Designing a minibinder for a Lactobacillales nucleotidyltransferase

The target is a nucleotidyltransferase family protein from Lactobacillales bacteria, or possibly one domain of it.

Target sequence: MDEEQLKTLLLANEPISRILTIIRDLKLSDAWLCAGTLRNFIWNYLSGKPAFDKETDIDVVFFDQTISYEKTLRIEKELQAAYPAYQWELKNQIYMHVHSPNTEPYHNSCDAIAKYPEKCTALAARINDKGKLELFLPYGLEDIVQFKVAPTPHFLADEERMRVYQQRLLKKHWQNKWPQLQFLKGD

The starting design is a helical minibinder of 65 residues: SREELERRMDRLAERVALPAAARGRDDLQAVKWEAKLASDEDPGAFLRAYVRFQEIAEEILDELR

Predicted complex (target, then binder):
Amino acid sequence: MDEEQLKTLLLANEPISRILTIIRDLKLSDAWLCAGTLRNFIWNYLSGKPAFDKETDIDVVFFDQTISYEKTLRIEKELQAAYPAYQWELKNQIYMHVHSPNTEPYHNSCDAIAKYPEKCTALAARINDKGKLELFLPYGLEDIVQFKVAPTPHFLADEERMRVYQQRLLKKHWQNKWPQLQFLKGD
Amino acid sequence: SREELERRMDRLAERVALPAAARGRDDLQAVKWEAKLASDEDPGAFLRAYVRFQEIAEEILDELR
Repeated sequence: MDEEQLKTLLLANEPISRILTIIRDLKLSDAWLCAGTLRNFIWNYLSGKPAFDKETDIDVVFFDQTISYEKTLRIEKELQAAYPAYQWELKNQIYMHVHSPNTEPYHNSCDAIAKYPEKCTALAARINDKGKLELFLPYGLEDIVQFKVAPTPHFLADEERMRVYQQRLLKKHWQNKWPQLQFLKGD
Repeated sequence: SREELERRMDRLAERVALPAAARGRDDLQAVKWEAKLASDEDPGAFLRAYVRFQEIAEEILDELR
């Protein structure tokens, strides 16, 4: 699977195509579908399962210093009411650095995404201003298509971040869904 | 459950992140990580850190009122 094949698969999947359109129409600054939504889609597809899992969280991020925590919750609630088929999770990235030890505030959504715990989780998609599907793949697709789980450079660089990484993996139980996963310590 | 308390702690950390930083409350993040990294074999360690986290977060929220 390469980048163009992934774009084709995302656009051809009716739930994903609909979700991407909804996110575009929210008109939130620097908004992306990201993380587990895309990771699980790819792993399901490559495993011969239905790519879109209705029980997956729909991870939506944006970056806007003018939108409060409380307003973000209100927007998320409106999404959930308008589109109850999906498990929306909406996060303004201006305060999400608090979930990674010794991490400075992010500069934009892509900065935050590139600093997620696993390379396989650090990916995003959106419909851009020209109406085209755009991918953000700071670590490419090699690890994810090979079912490799490895920390991002941001996590690998800090001992406390690596402890959070390891604890997170112990609690996720991803190998129950994808037994072929290979868990790497990082180099 | 500990899992539910951790989710509550994460939401509250997001809510107070900016005012905590403005007030130099580095202790908030320290106790949060103490709780999240506490061993499951020592539930008292988790609960003590969780209670301390809640106290600091409520203090910050009270100062905003």

The target's site runs from helical Y69 and E70, past strand residue K91 and the helix and loop stretch from I94 to P101, to helical E160, R163, V164, Q167 and K171. Every residue numbered 65 or below is the binder's.

All structures and outcomes here come from computed predictions, not measurements. Each candidate alters the working design, meaning the best so far, and is compared with it.

Candidate 1. R11K and R15K swap arginines on the binder's first helix. R11 grazes the target's Y69, while R15 rests against Y69 and forms a salt bridge with E70. My prediction is that the pair greatly weakens binding. No reliable pose emerges. Lysine keeps the charge, so arginine's reach or flat tip may matter at one or both positions.

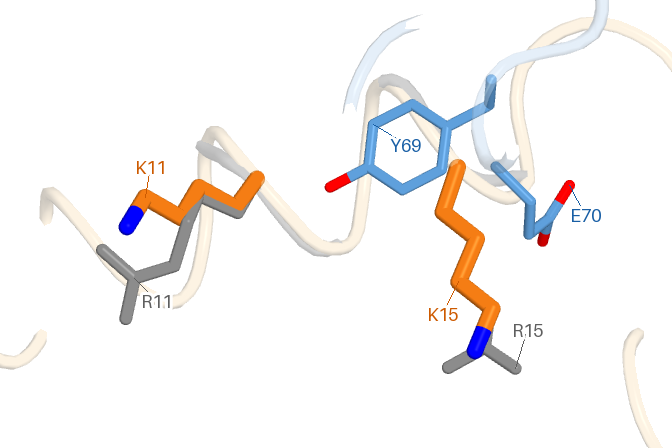
R11K and R15K, overlaid on the earlier pose near Y69 and E70, with old side chains gray, new ones orange and target residues blue. These views use one predicted model apiece and draw its polar contacts as dashes; some don't hold up in repeat predictions, and the text doesn't count them.

Candidate 2. L37F enlarges a second-helix leucine that lies against the target's R163. The predicted binding outcome, relative to the working design, is a large loss. The binder's placement becomes uncertain, leaving no contacts to explain why.

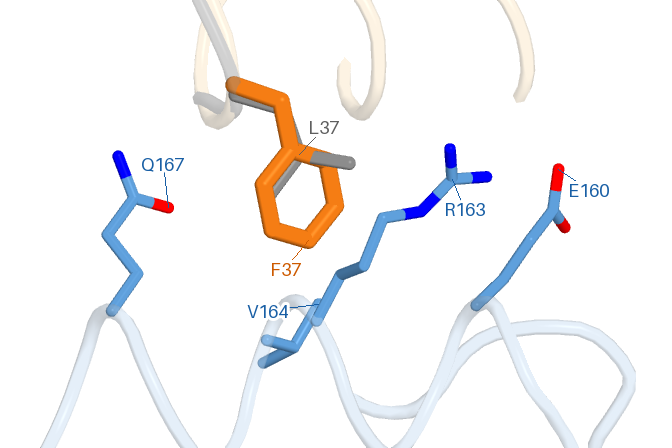
L37F, overlaid on the earlier pose beside E160, R163, V164 and Q167.

Candidate 3. L37M replaces the same leucine, next to R163, with flexible methionine. This variant is expected to be a weaker binder, though the drop is smaller than with phenylalanine. Again there is no dependable pose, so greasiness alone seems insufficient here.

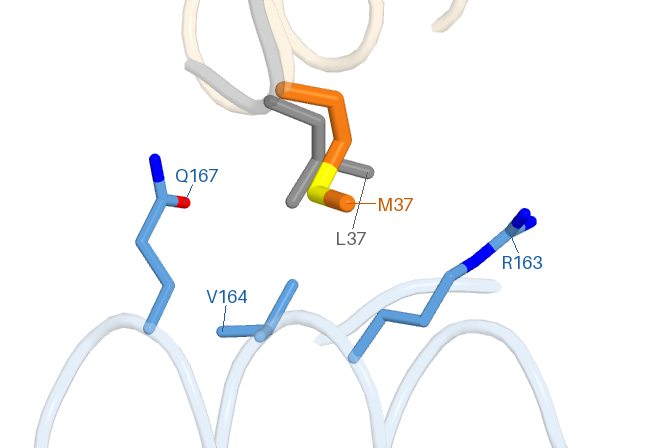
L37M, overlaid on the earlier pose beside R163, V164 and Q167.

Candidate 4. A13F and L18E alter the first helix, where A13 brushes the target's V98 and L18 leans on I94. With both, modelled binding weakens sharply, and no convincing arrangement remains. The ring may crowd V98, or the charge may sit poorly against nonpolar I94.

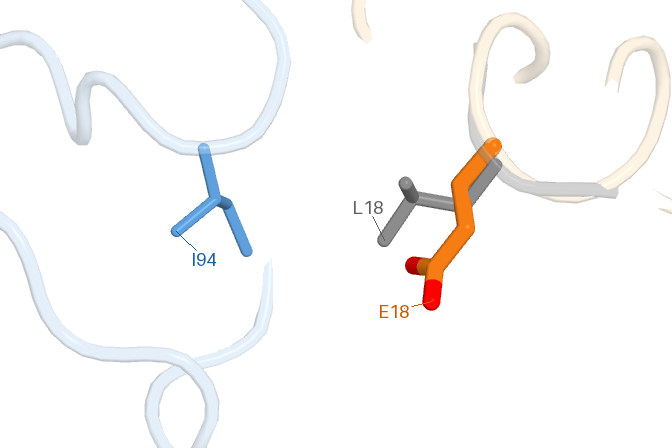
L18E, overlaid on the earlier pose next to I94.

Candidate 5. R2I comes with E14D. R2 has no lasting target contact, but E14 nestles among Y69, Y95, M96 and H99, with a salt bridge to K91 and a hydrogen bond to H99. Predicted affinity comes out far behind, without a trustworthy pose. The shorter aspartate may fail to reach those partners, although R2I could contribute.

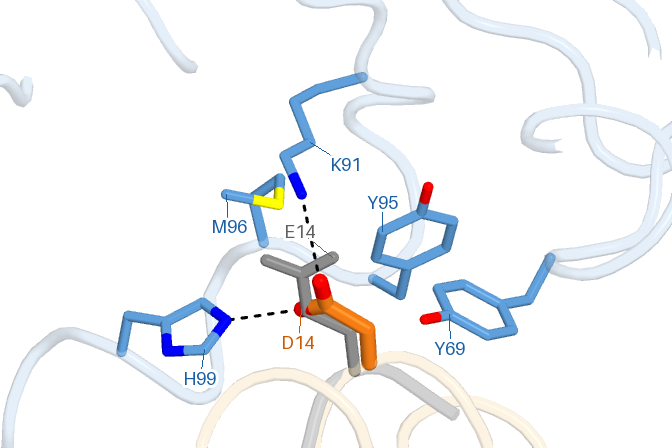
E14D with Y69, K91, Y95, M96 and H99.

Candidate 6. E6L, D10E and R11F run along the first helix. E6 forms a salt bridge with the target's K171, D10 lies against H99, and R11 skims Y69. Together they yield a binder predicted to grip much less firmly, with its position unresolved. Leucine cannot form the salt bridge, but blame cannot be divided among the changes.

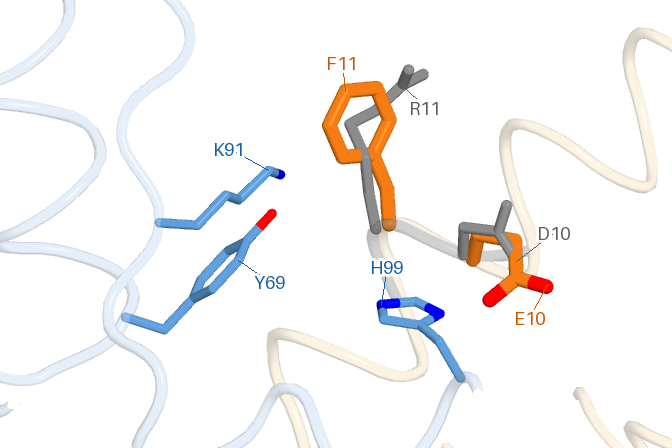
D10E and R11F with Y69, K91 and H99.

Candidate 7. D10Q, R15K and K36Q replace the aspartate beside the target's H99, the arginine meeting Y69 and E70, and a second-helix lysine just reaching Q167. I expect these to weaken binding considerably. No credible pose results. R15K is shared with candidate 1, which makes it a suspect, though it is never tested alone.

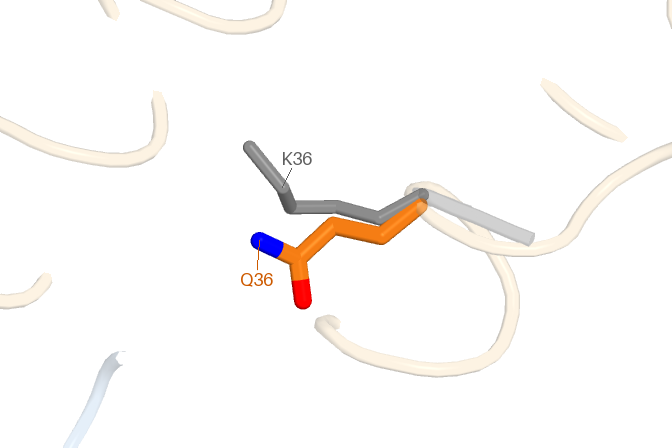
K36Q, overlaid on the earlier pose, with no target residue close enough to draw.

Candidate 8. R11P, E14Y and K32H combine. R11 lightly meets the target's Y69, E14 bonds with K91 and H99, and second-helix K32 hydrogen-bonds to H99 and the V98 backbone. The computed binding outcome is a heavy loss, with no settled placement. Proline may disrupt the helix, and tyrosine lacks the charge to pair with K91.

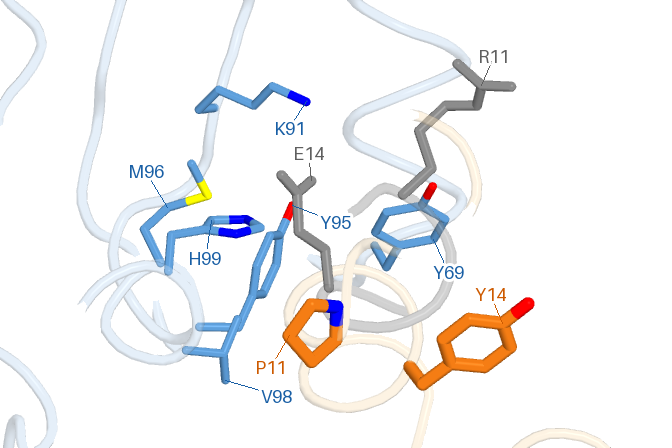
E14Y and R11P, overlaid on the earlier pose among Y69, K91, Y95, M96, V98 and H99.

Candidate 9. K32F puts an aromatic ring in place of the lysine that hydrogen-bonds to the target's V98 backbone and H99. The variant is predicted to be a far stronger binder, and it becomes the working design. F32 gives up those bonds and only brushes V98 and H99, so the contacts do not explain the gain. Perhaps the ring steadies the binder, or avoids the cost of partly burying a charge.

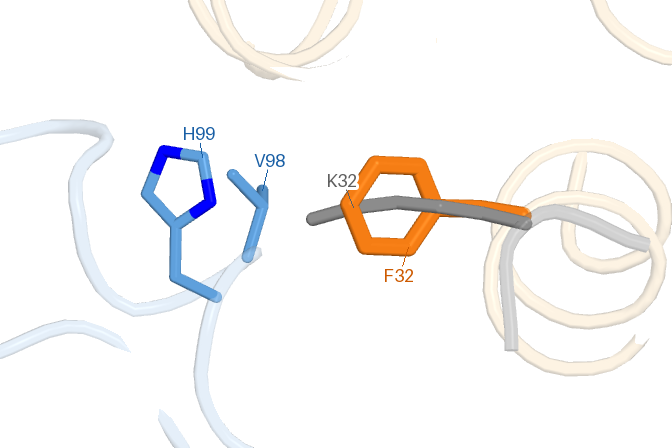
K32F beside V98 and H99.

Candidate 10. A22R lengthens a first-helix alanine that has no consistent target contact. With it, predicted binding weakens greatly. R22 finds no partner either, but the interface shifts. A13 and A17 gain contact with the target's V98, and L18 with Y95, while E14 and A17 lose Y95 and W33 loses S100. The harm looks indirect, perhaps from a change in how the binder sits.

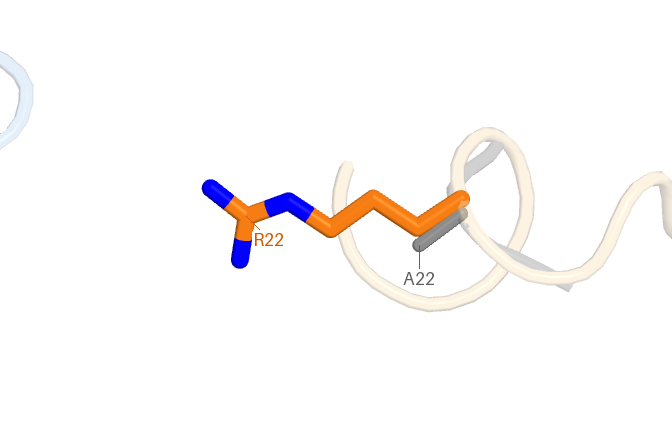
A22R, with the old binder overlaid on the new pose and no target residue close enough to draw.

Candidate 11. L18V, A22R and L37F arrive together. L18 touches the target's I94, A22 has no regular partner, and L37 touches R163. Modelled affinity comes out ahead, and all three are carried forward. V18 keeps I94, R22 stays unengaged, and A13 settles against V98. F37 spreads across E160, R163, V164 and Q167, where a ring can cover valine and the carbon stems of polar side chains. That is a plausible benefit, but L37F and A22R each lost alone, L37F before K32F was present. Context evidently matters, and no single change earns the credit.

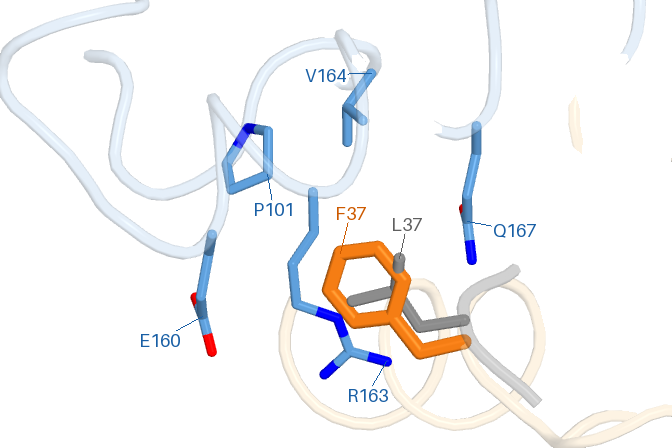
L37F with P101, E160, R163, V164 and Q167.

Candidate 12. E14Y now appears alone, replacing the glutamate that lies among the target's Y69, Y95, M96 and H99 and pairs with K91. It yields a binder expected to grip less firmly. Y14 keeps that packing and the H99 hydrogen bond, and adds V98. Elsewhere, D10 gains a hydrogen bond to H99, Q29 gains one to the S100 backbone, and R15 presses against E70. However, the K91 salt bridge disappears, as does the one between E6 and K171. The added contacts apparently cannot replace these charge pairs.

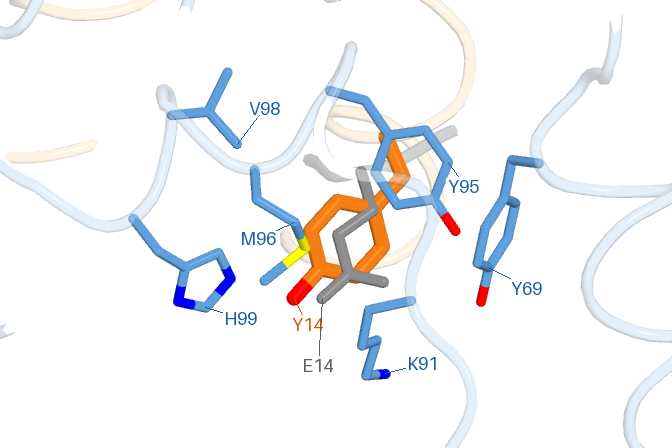
E14Y among Y69, K91, Y95, M96, V98 and H99.

Candidate 13. A17N replaces a small first-helix residue tucked against the target's Y95. My prediction is that it weakens binding substantially. N17 hydrogen-bonds to the Y95 backbone and contacts V98, but no longer lies against Y95 as alanine did. This spot may be too snug for a larger residue, and asparagine is also less suited to a helix.

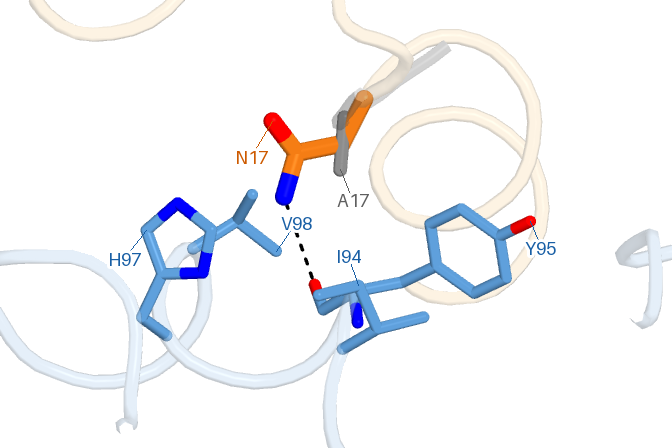
A17N with I94, Y95, H97 and V98.

Candidate 14. D10T changes the aspartate resting against the target's H99. The predicted binding outcome is a loss. T10 only skims H99, E14 loses its packing there, and E6 loses its salt bridge to K171, although Q29 gains a hydrogen bond to the S100 backbone. Aspartate's particular shape and charge may help seat the first helix.

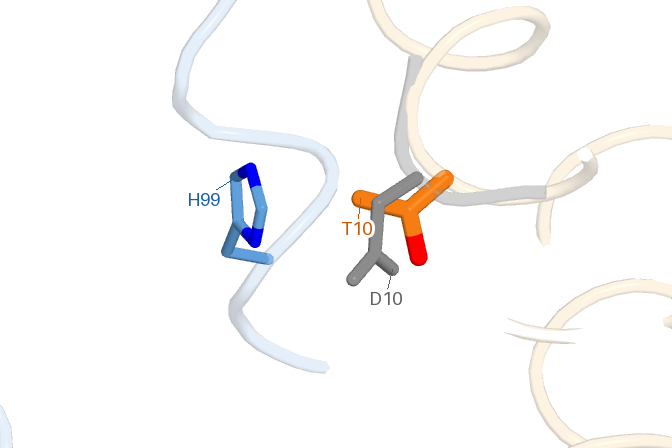
D10T next to H99.

Candidate 15. S39P alters a binder loop and L64E the third helix, and neither original residue holds a target contact. The variant is computed to be a stronger binder, and both changes join the working design. Neither new residue engages the target, and A13 loses its packing against V98, so the contacts offer no explanation. Proline might stiffen the loop, or glutamate might suit an exposed position.

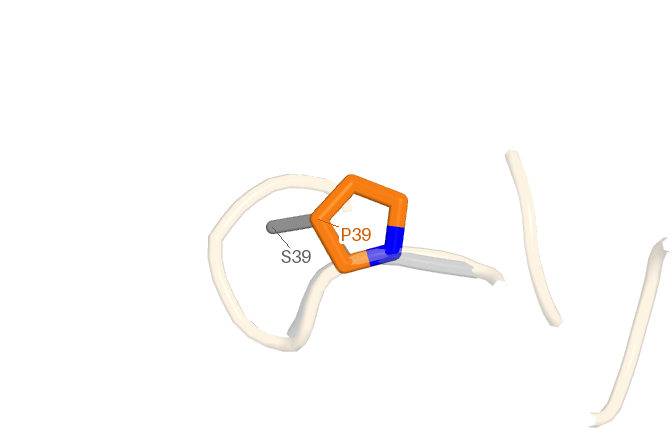
S39P, with no target residue close enough to draw.

Candidate 16. D10T, A17W and W33Y span the first two helices. D10 meets the target's H99, A17 meets Y95, and W33 covers H99, S100, P101 and V164. With these changes, predicted binding weakens severely, and the pose is no longer reliable. D10T already loses alone, tryptophan may crowd position 17, and tyrosine offers less surface at 33.

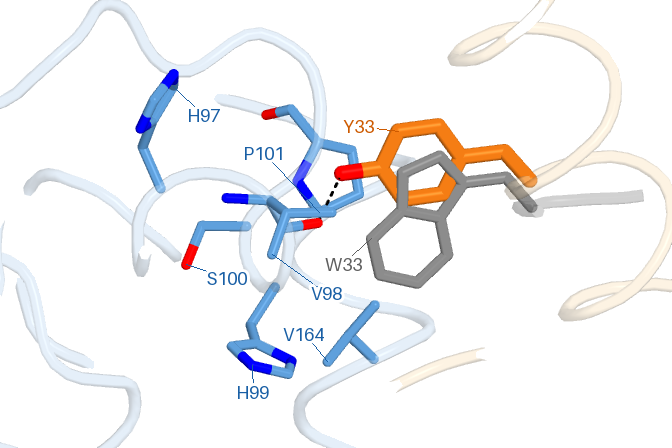
W33Y with H97, V98, H99, S100, P101 and V164.

The best design overall is candidate 15, carrying L18V, A22R, K32F, L37F, S39P and L64E. It is predicted to bind far better than the start, with a confidently modelled interface.

Final sequence: SREELERRMDRLAERVAVPAARRGRDDLQAVFWEAKFAPDEDPGAFLRAYVRFQEIAEEILDEER

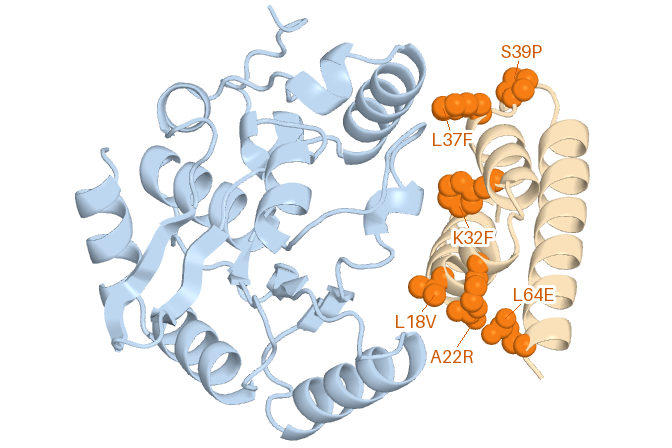
The final complex, with the target pale blue, the binder pale orange and side chains that differ from the start as orange spheres.

So what does this target want? On the binder's first helix, the predictions favor glutamate at 14, reaching the target's K91 and H99, aspartate at 10 against H99, and a small alanine at 17 against Y95. The best design also retains salt bridges from E6 to K171 and from R15 to E70, though neither position is changed alone.

On the second helix, the predictions favor aromatic surface. W33 covers the target's H99 to P101 and V164, while Q29 rests on V98. Phenylalanine at 32 is the only change that helps alone, despite its light contact. Phenylalanine at 37 suits the patch around R163, but is favored only alongside F32, V18 and R22.

The predictions argue against shortening E14 or removing its charge, replacing D10, enlarging A17, or adding L37F or A22R without their companions. They also warn against judging a change by its new contacts, since added hydrogen bonds repeatedly accompany weaker predicted binding.